# Mutating a nanobody against a Xanthomonas diguanylate cyclase

The target was a diguanylate cyclase from Xanthomonas, possibly a single domain of it: MMRQLEYRASHDVLTALPNRREAERVLQQWLDEAQAGGAPLALALADIDHFKRINDAHGHEVGDAVLRAVGEVLADQEHAHCFAARHGGEEFLLAVTGLEAAHARALFEQQRQRLGTIAIAADEATVQCTASMGMAMSNEAHSRRELLALADRRLYHAKRQGRDRLIDQ

The starting nanobody, numbered sequentially rather than by an antibody scheme, was: EVQLQESGGGLVQAGGSLRLSCAASGRIPNIRRLGWFRQAPGKEREFVAEIYRSINVTYYADSVKGRFTISRDNAKNTVYLQMNSLKPEDTAVYYCAAKERGVPGWGYWGQGTQVTVSS

Folding the sequences together gives this model.
Amino acid sequence: MMRQLEYRASHDVLTALPNRREAERVLQQWLDEAQAGGAPLALALADIDHFKRINDAHGHEVGDAVLRAVGEVLADQEHAHCFAARHGGEEFLLAVTGLEAAHARALFEQQRQRLGTIAIAADEATVQCTASMGMAMSNEAHSRRELLALADRRLYHAKRQGRDRLIDQ
Amino acid sequence: EVQLQESGGGLVQAGGSLRLSCAASGRIPNIRRLGWFRQAPGKEREFVAEIYRSINVTYYADSVKGRFTISRDNAKNTVYLQMNSLKPEDTAVYYCAAKERGVPGWGYWGQGTQVTVSS
């Protein structure tokens, strides 16, 4: 009972990923460790490209199926200290500790490419999507808020450059 | 425990096609992904392709995109690798692998099947 209540308070029902509150708690903990001389933290913010168009064209049931599939992809651990969360409606947060920037980028890019292969049947159509990502490293920011803002700015840049890409600079 | 058995390897001319199969048995519901790796003589084992068991998601190494297709038949607990437009550099032992839900890394491996592409 207590474990079930804690789970529901920390996880998104649709995707089964950690929710925004849990993501902020984990990020603060990992950033504190990095700033104390521990393992570096890499953060990415991701948006599902054109998600509104998916809902408009195919309905919210199909949109929810896309978000559930995103949850399945992002929940899978590639490394021991990986974390993913639903940060907003179609926005997701990825984090990893213990990897240098190039390796963390490769890990986030692999996840981005997996998301691009999602295929959901919708009547006579197959619905596919891509994701845009912005990435930031702990050594580029002094606070959790600053780190998130940097990743968010790079996510915005990814969208402006044509979406379906990861920006880390 | 999960056991994996590959089949379908052989000798084929460049430009040809081959289809590999991998039958899985044991604790299948614990498996999230099935995939193919390969190892050429004198080289490290490299990732080829993967497919999720419960959703339509695949991922391919750049070297095989557009030529190889991974698919699955969940009723038979079998994963397939359709290899088209084969090149001599595709020559390798091909391994089926399985990744358990919630566990980093690929924990289960088959014994491998040889694919040889002649020029």
């Amino acid at each position: 009972m207590m474990r079930q209540l804690e789970y529901r308070a920390s996880h998104d029902v649709l995707t089964a990923l950690p929710n925004r509150r849990e993501a902020e708690r984990v990020l603060q903990q990992w950033l504190d460790e990095a700033q104390a001389g521990g393992a570096p933290l890499a953060l990415a913010l991701a948006d599902i490209d054109h998600f509104k168009r998916i809902n408009d064209a195919h309905g919210h049931e199909v949109g929810d199926a896309v978000l559930r599939a995103v949850g399945e992809v992002l929940a899978d651990q590639e490394h021991a200290h990986c974390f993913a969360a639903r940060h907003g409606g179609e926005e997701f947060l990825l984090a990893v500790t213990g990897l240098e920037a190039a390796h963390a980028r490769a890990l986030f890019e692999q996840q981005r490419q997996r998301l691009g292969t999602i295929a959901i049947a919708a009547d006579e159509a197959t619905v596919q999507c891509t994701a845009s990502m912005g990435m930031a490293m702990s050594n580029e920011a002094h606070s959790r808020r600053e780190l998130l803002a940097l990743a968010d700015r790079r996510l915005y840049h990814a969208k402006r450059q044509g979406r379906d890409r990861l920006i880390d600079q | 425990e999960v056991q994996l058995q590959e089949s379908g390897g052989g000798l084929v001319q460049a430009g040809g096609s081959l289809r590999l199969s991998c039958a899985a048995s044991g604790r299948i519901p614990n498996i999230r992904r099935l995939g193919w790796f390969r190892q050429a003589p004198g080289k490290e084992r490299e990732f080829v392709a993967e497919i999720y068991r419960s959703i339509n998601v695949t991922y391919y190494a750049d070297s095989v995109k557009g030529r190889f297709t991974i698919s699955r038949d969940n009723a038979k607990n079998t994963v397939y690798l359709q290899m088209n437009s084969l090149k001599p550099e595709d020559t390798a032992v091909y391994y089926c692998a399985a990744k358990e839900r919630g566990v980093p890394g690929w924990g289960y491996w088959g014994q491998g099947t040889q694919v040889t592409v002649s020029s």

Every structure here was predicted, and each verdict on binding was computed from those models rather than measured.

## CDR2 and the target's R114 region

Round 1 made E50P and T58Y in CDR2. The binder's E50 had formed a salt bridge with target R114, and the backbone of T58 had hydrogen-bonded to target T117. Predicted affinity decreased sharply, and the starting design stayed. The variant could not be placed reliably on the target. Proline removes the charge and can distort a β-strand, which made it a plausible cause, though the tyrosine was not tested separately.

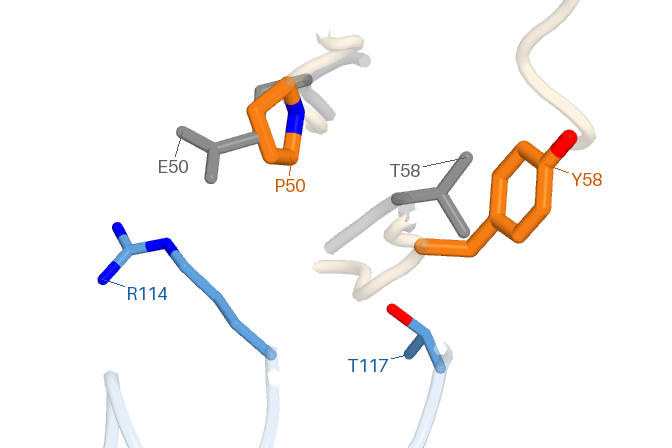
T58Y and E50P overlaid on the earlier pose near R114 and T117, with old side chains gray, new ones orange and target residues blue. The close-ups each come from a single predicted structure, whose polar contacts are dashed; some don't hold up in repeat predictions, and the text doesn't count them.

Round 2 combined T58R, Y59F and, in CDR3, P104I. T58 had its backbone bond to target T117, while Y59 lay against target Q110, Q113 and R114 and hydrogen-bonded to Q113. P104 only grazed target Q77, H79 and A80. The modelled interaction got stronger, and all three mutations entered the best design so far.

R58 kept the backbone bond, which needs no particular side chain. F59 gave up the hydrogen bond but held the same packing, and I104 settled against target H79 and A80. Fuller contact with that loop may have contributed, but no mutation could be credited alone.

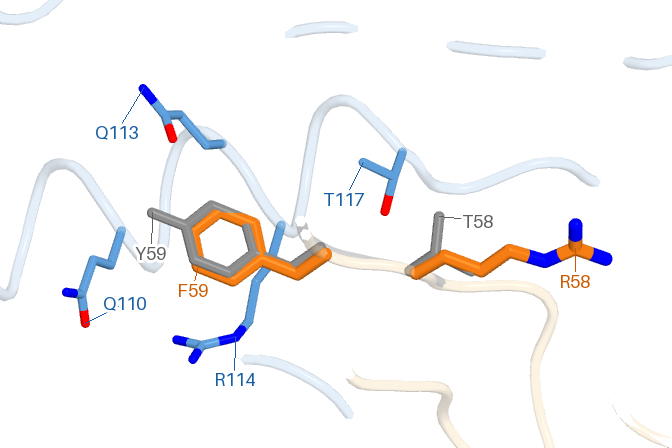
Y59F and T58R beside target Q110, Q113, R114 and T117.

## CDR1 and the acidic patch

Round 3 tried R32M, S54R and I104R. In CDR1, R32 had made a salt bridge to target E72, hydrogen-bonded to its backbone and leaned on target D76. S54 had brushed E72, and I104 had rested on target H79 and A80. The set was expected to hurt badly and was dropped.

M32 still touched E72 and D76 but made neither polar bond. R54 formed its own salt bridge to E72, R104 lay along target E78, H79 and A80, and binder Y52 gained a hydrogen bond to D76. These gains apparently could not make up for losing the arginine at 32, the isoleucine at 104, or both.

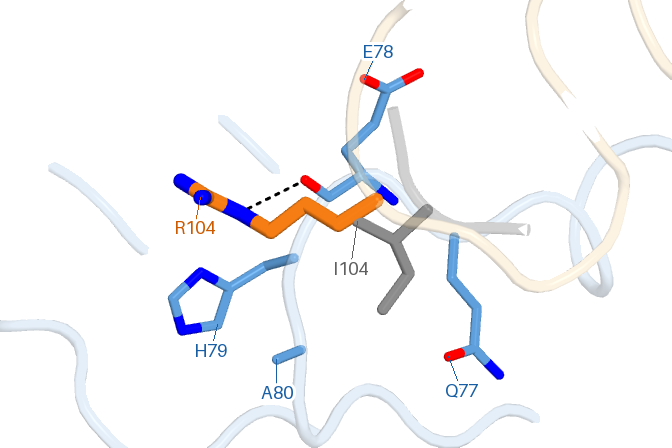
I104R with target Q77, E78, H79 and A80.

In round 4, R32N and R33E replaced neighboring arginines. R32 had gripped target E72, while R33 had formed salt bridges with target D76 and E78, despite sitting near the target's positive R114. The modelled interaction became far weaker, with no dependable binding position. Removing positive charges and pointing a glutamate at an acidic patch probably turned attraction into repulsion.

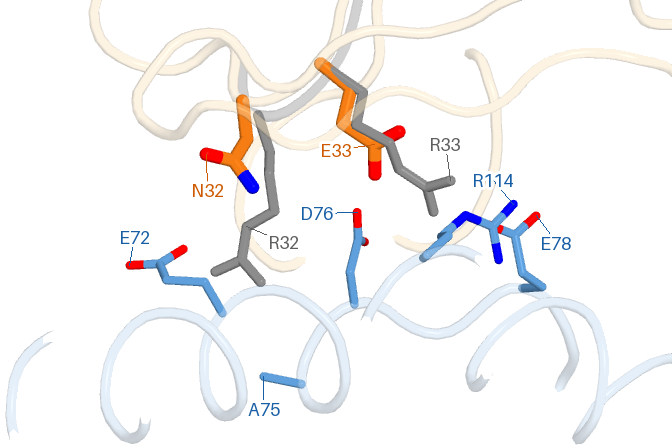
R33E and R32N superposed on the earlier pose, with target E72, A75, D76, E78 and R114.

Round 5 brought R33Y, Y52H and I55Y. R33 had paired with target D76 and E78, Y52 had covered target V73, and I55 had sat against A69 and E72 on the same target helix. Predicted affinity fell steeply. The complex was too uncertain to read contacts from, but tyrosine cannot replace an arginine's salt bridges, and the other changes may have spoiled the fit along the helix.

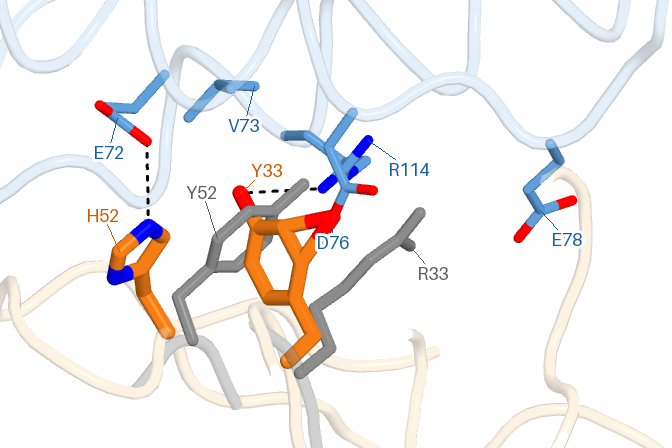
R33Y and Y52H among target E72, V73, D76, E78 and R114.

Next, round 6 introduced R32H, R33L and I104V. The arginines had engaged target E72, D76 and E78, and I104 had touched target H79 and A80. This combination was expected to hurt greatly, and no trustworthy arrangement emerged. Histidine is mostly neutral and leucine is nonpolar, so losing the positive charges may have been enough without adding a negative one. The shorter valine could also have played a part.

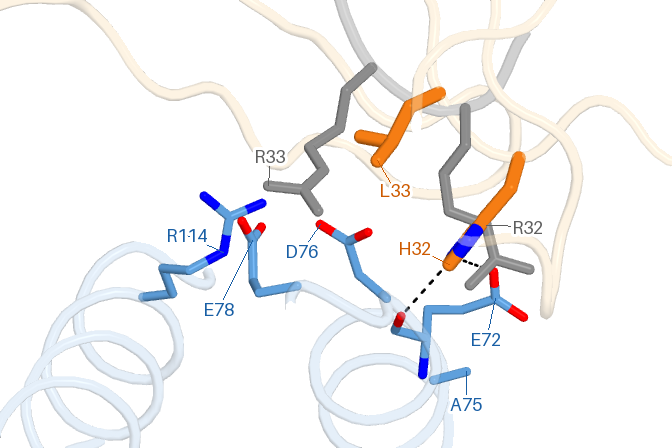
R32H and R33L facing target E72, A75, D76, E78 and R114.

## CDR2 across the target helices

Round 7, still built on the round 2 design, made I55F, R58A and F59Y. I55 had contacted target A69 and E72, R58 had bonded through its backbone to target T117, and F59 had covered target Q110, Q113 and R114. A large decrease in predicted affinity followed, and the binder's placement became uncertain. Since the starting design had accommodated Y59, the bulky ring at 55 or the alanine at 58 seemed the likelier cause.

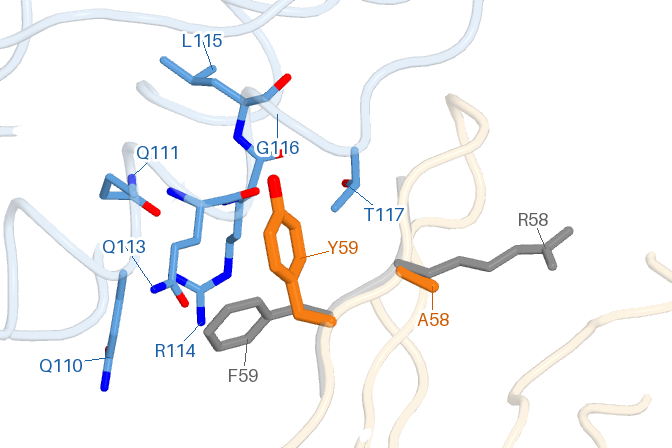
F59Y and R58A laid over the earlier pose, near target residues including Q110, Q113, R114 and T117.

Round 8 tested Y52F, S54T and V103I. Y52 had rested on target V73, S54 had skimmed target E72, and V103 in CDR3 had no consistent partner. The modelled interaction got much weaker, leaving no reliable complex. The earlier contacts did not explain so large an effect from such small changes. The Y52 hydroxyl, which reached target D76 in round 3, was one candidate.

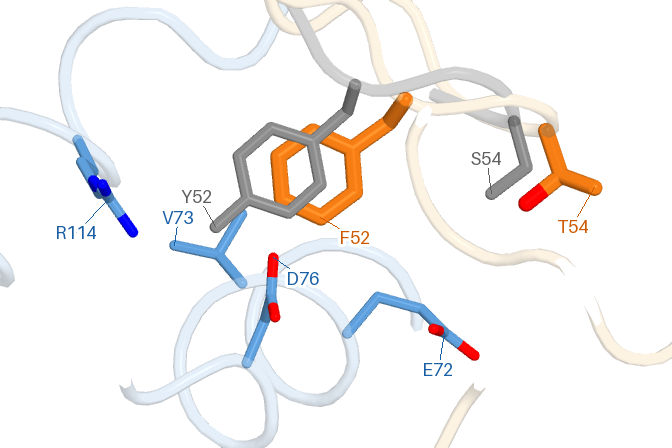
Y52F and S54T with target E72, V73, D76 and R114.

E50L and S54D went in together in round 9. E50 had paired with target R114 while lying near the like-charged target E78, and S54 had been at the edge of target E72. The pair was expected to hurt severely. L50 hardly reached R114, and D54 put a negative charge beside E72. A lost salt bridge and a new repulsion probably outweighed the extra contact that binder Y52 made with target D76.

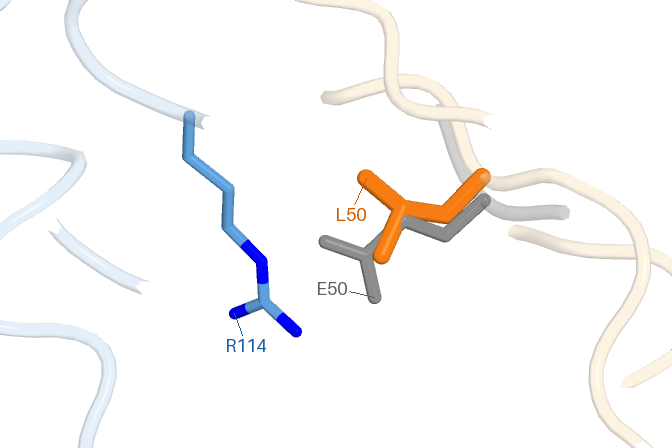
E50L next to target R114.

## Where the CDRs meet the helices and adjoining loops

Round 10 paired F59W with K99N. F59 had lain over target Q110, Q113 and R114. In CDR3, K99 had made a salt bridge to target D76 and a hydrogen bond to the backbone of target Q77. Predicted affinity decreased greatly, and the models offered no convincing placement. Asparagine is neutral and probably too short to do the lysine's job, while tryptophan may have crowded the helix.

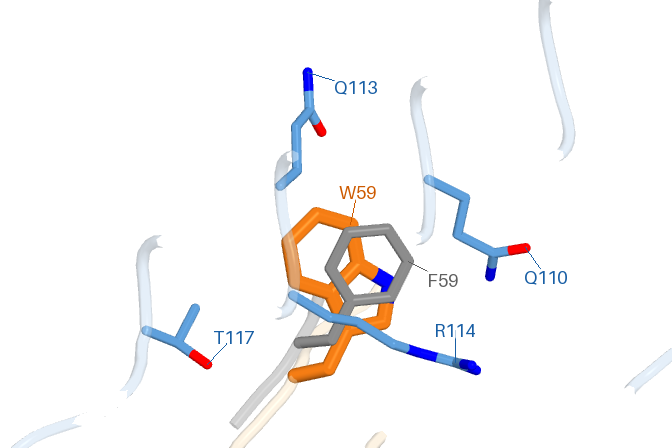
F59W alongside target Q110, Q113, R114 and T117.

For round 11 the mutations were R32K, Y52W and I55L. On the target, R32 had engaged E72 and D76, Y52 had touched V73, and I55 had met A69 and E72. The modelled interaction weakened sharply, and new contacts could not be assigned. Each replacement kept its chemical class, which suggested that shape mattered somewhere in this group: lysine lacks arginine's broad hydrogen-bonding head, tryptophan is larger than tyrosine, and leucine branches differently from isoleucine.

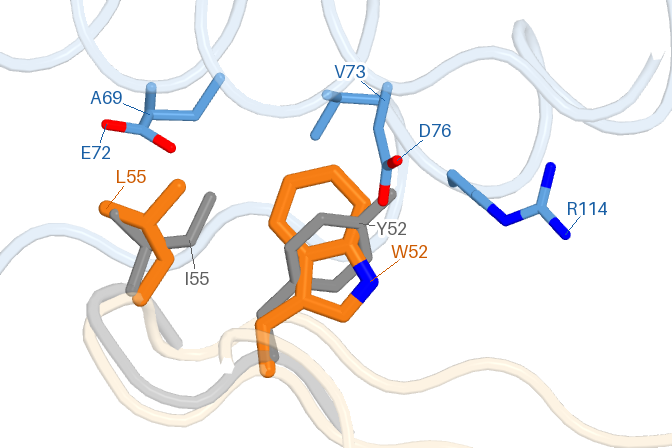
Y52W and I55L placed on the earlier pose, with target A69, E72, V73, D76 and R114.

Round 12 made E50Q and N56W. E50 had been the charge partner of target R114, and N56 had nestled against target A119, their backbones joined by a hydrogen bond. These changes were expected to hurt a great deal, and the binding geometry was left unresolved. Glutamine keeps glutamate's size but cannot form the salt bridge, and a large ring at 56 might have pushed the backbones apart.

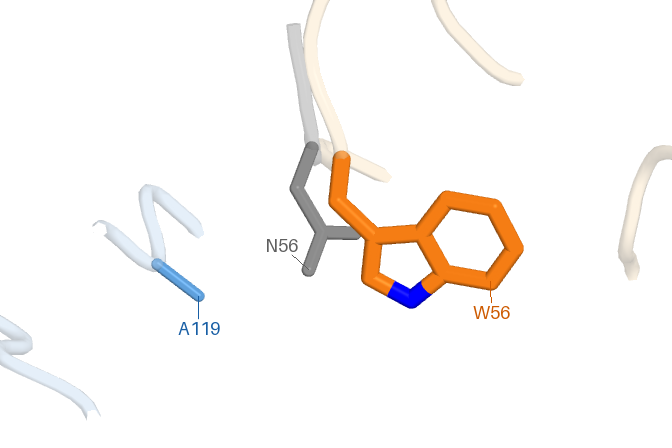
N56W overlaid on the earlier pose beside target A119.

Round 13 combined Y52F, I55F and N56D. Y52 and I55 had lined the target helix at A69, E72 and V73, and N56 had met target A119. Predicted affinity dropped a long way, with no credible docking. Both phenylalanines had appeared in earlier losses, hinting that the hydroxyl at 52 or the compact shape at 55 was useful, though neither was ever tested alone.

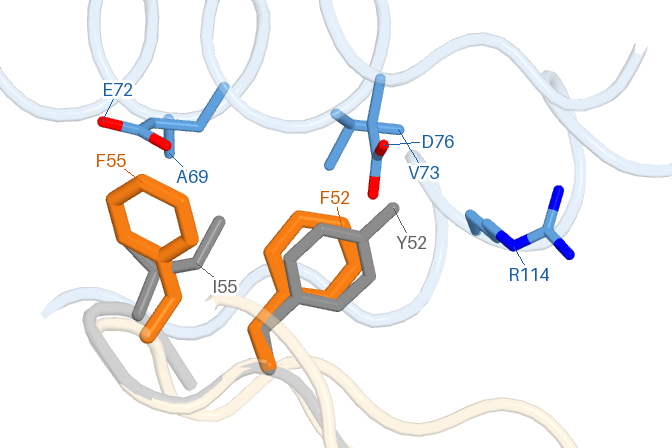
I55F and Y52F superposed on the earlier pose, near target A69, E72, V73, D76 and R114.

## Around target E72, D76 and R114

In round 14, R32L and I55R changed residues that had both touched target E72, R32 through polar bonds and I55 through packing that extended to target A69. The modelled interaction got far weaker. No clear complex formed in the prediction, so an arginine at 55 apparently could not stand in for the one at 32, and it may have disrupted nonpolar packing as well.

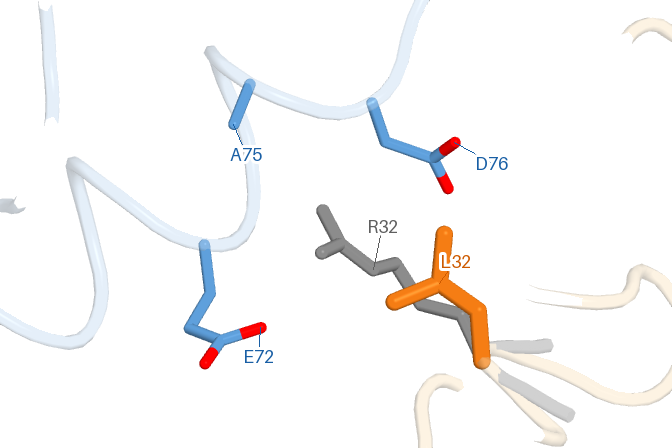
R32L laid over the earlier pose, with target E72, A75 and D76.

Round 15 introduced R32G and R58G. R32 had held target E72 and D76, whereas R58 had bonded to target T117 through its main chain. The result was a steep decrease in predicted affinity and an unreliable placement. Besides deleting the salt bridge to E72, the glycines may have loosened the binder's backbone, including the part facing T117.

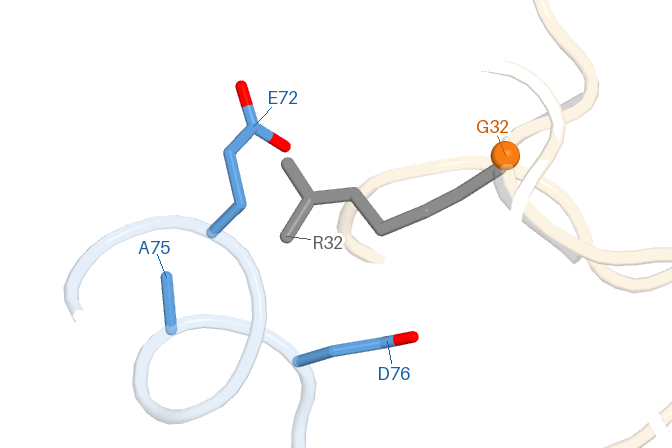
R32G placed on the earlier pose near target E72, A75 and D76.

Round 16 tried R33I with Y52W. R33 had bridged target D76 and E78, and Y52 had sat on target V73. The pair was expected to hurt heavily, so the round 2 design remained the best design so far. There were no dependable new contacts to inspect. Isoleucine offers the acids no countercharge, and tryptophan may not have fitted the tyrosine's space.

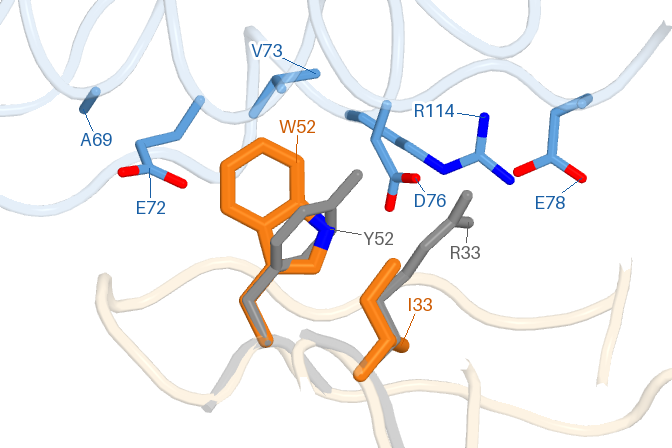
Y52W and R33I overlaid on the earlier pose, with target A69, E72, V73, D76, E78 and R114.

Round 17 made S54R and F59M. S54 had only grazed target E72, and F59 had spread over target Q110, Q113 and R114. Predicted affinity increased, and both mutations were kept.

R54 also just brushed E72, without the salt bridge seen in round 3. M59 stayed against Q113 and R114 but let go of Q110. Elsewhere, binder Y52 gained packing and a hydrogen bond with target D76, and binder E50 was no longer close to target E78. The mutated residues' own contacts did not explain the gain. Flexible methionine may have let the interface settle, or R54 may have added general attraction to the acidic surface. The Y52 hydrogen bond and the relief at E50 had also accompanied S54R in round 3, whose loss now seemed more likely due to its other mutations.

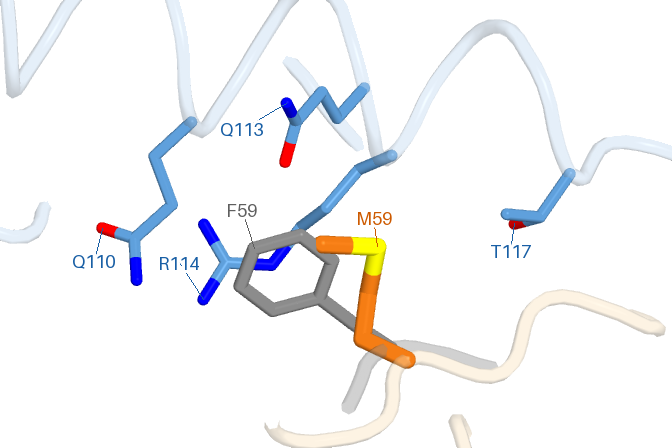
F59M beside target Q110, Q113, R114 and T117.

## The whole interface

The best design overall came from round 17: EVQLQESGGGLVQAGGSLRLSCAASGRIPNIRRLGWFRQAPGKEREFVAEIYRRINVRMYADSVKGRFTISRDNAKNTVYLQMNSLKPEDTAVYYCAAKERGVIGWGYWGQGTQVTVSS

It carried S54R, T58R, Y59M and P104I. Its modelled interaction was far stronger than the starting design's, although confidence in the predicted interface was only moderate.

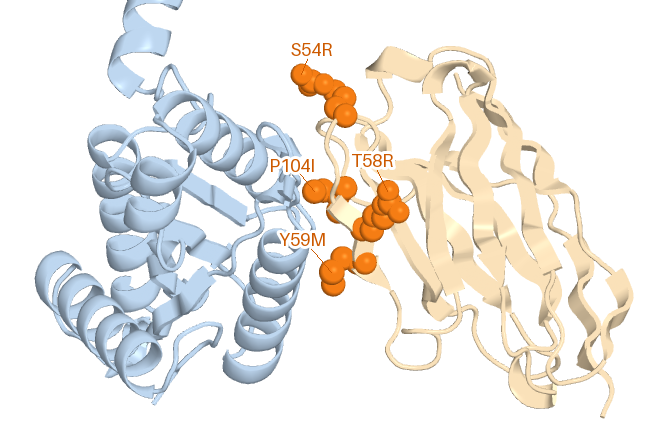
The final complex, with the target pale blue, the binder pale orange and side chains that differ from the start as orange spheres.

The predictions favored a binder that matched the target's charges: R32 against target E72, R33 against target D76 and E78, K99 against target D76, and E50 against target R114. Every variant that altered one of these had much lower predicted affinity, although each carried other mutations too.

They also favored close packing along the target helices, with Y52 on V73 and its hydroxyl available to D76, I55 on A69 and E72, and V57 on V73 and the loop residue I118. Binder positions 56 and 58 supplied backbone hydrogen bonds to target A119 and T117. The combinations expected to help placed arginine at 54 and 58, phenylalanine or methionine at 59 against target Q113 and R114, and isoleucine at 104 against the target loop from Q77 to A80.

On this evidence, the things to avoid were neutralizing or reversing the binder's paired charges, adding acids near the target's acidic patch, putting proline or glycine at the contact positions, and enlarging residues 52, 55 or 56. Even conservative swaps at 32, 52 and 55 appeared only in variants predicted to bind far more weakly, so the models favored keeping arginine, tyrosine and isoleucine there.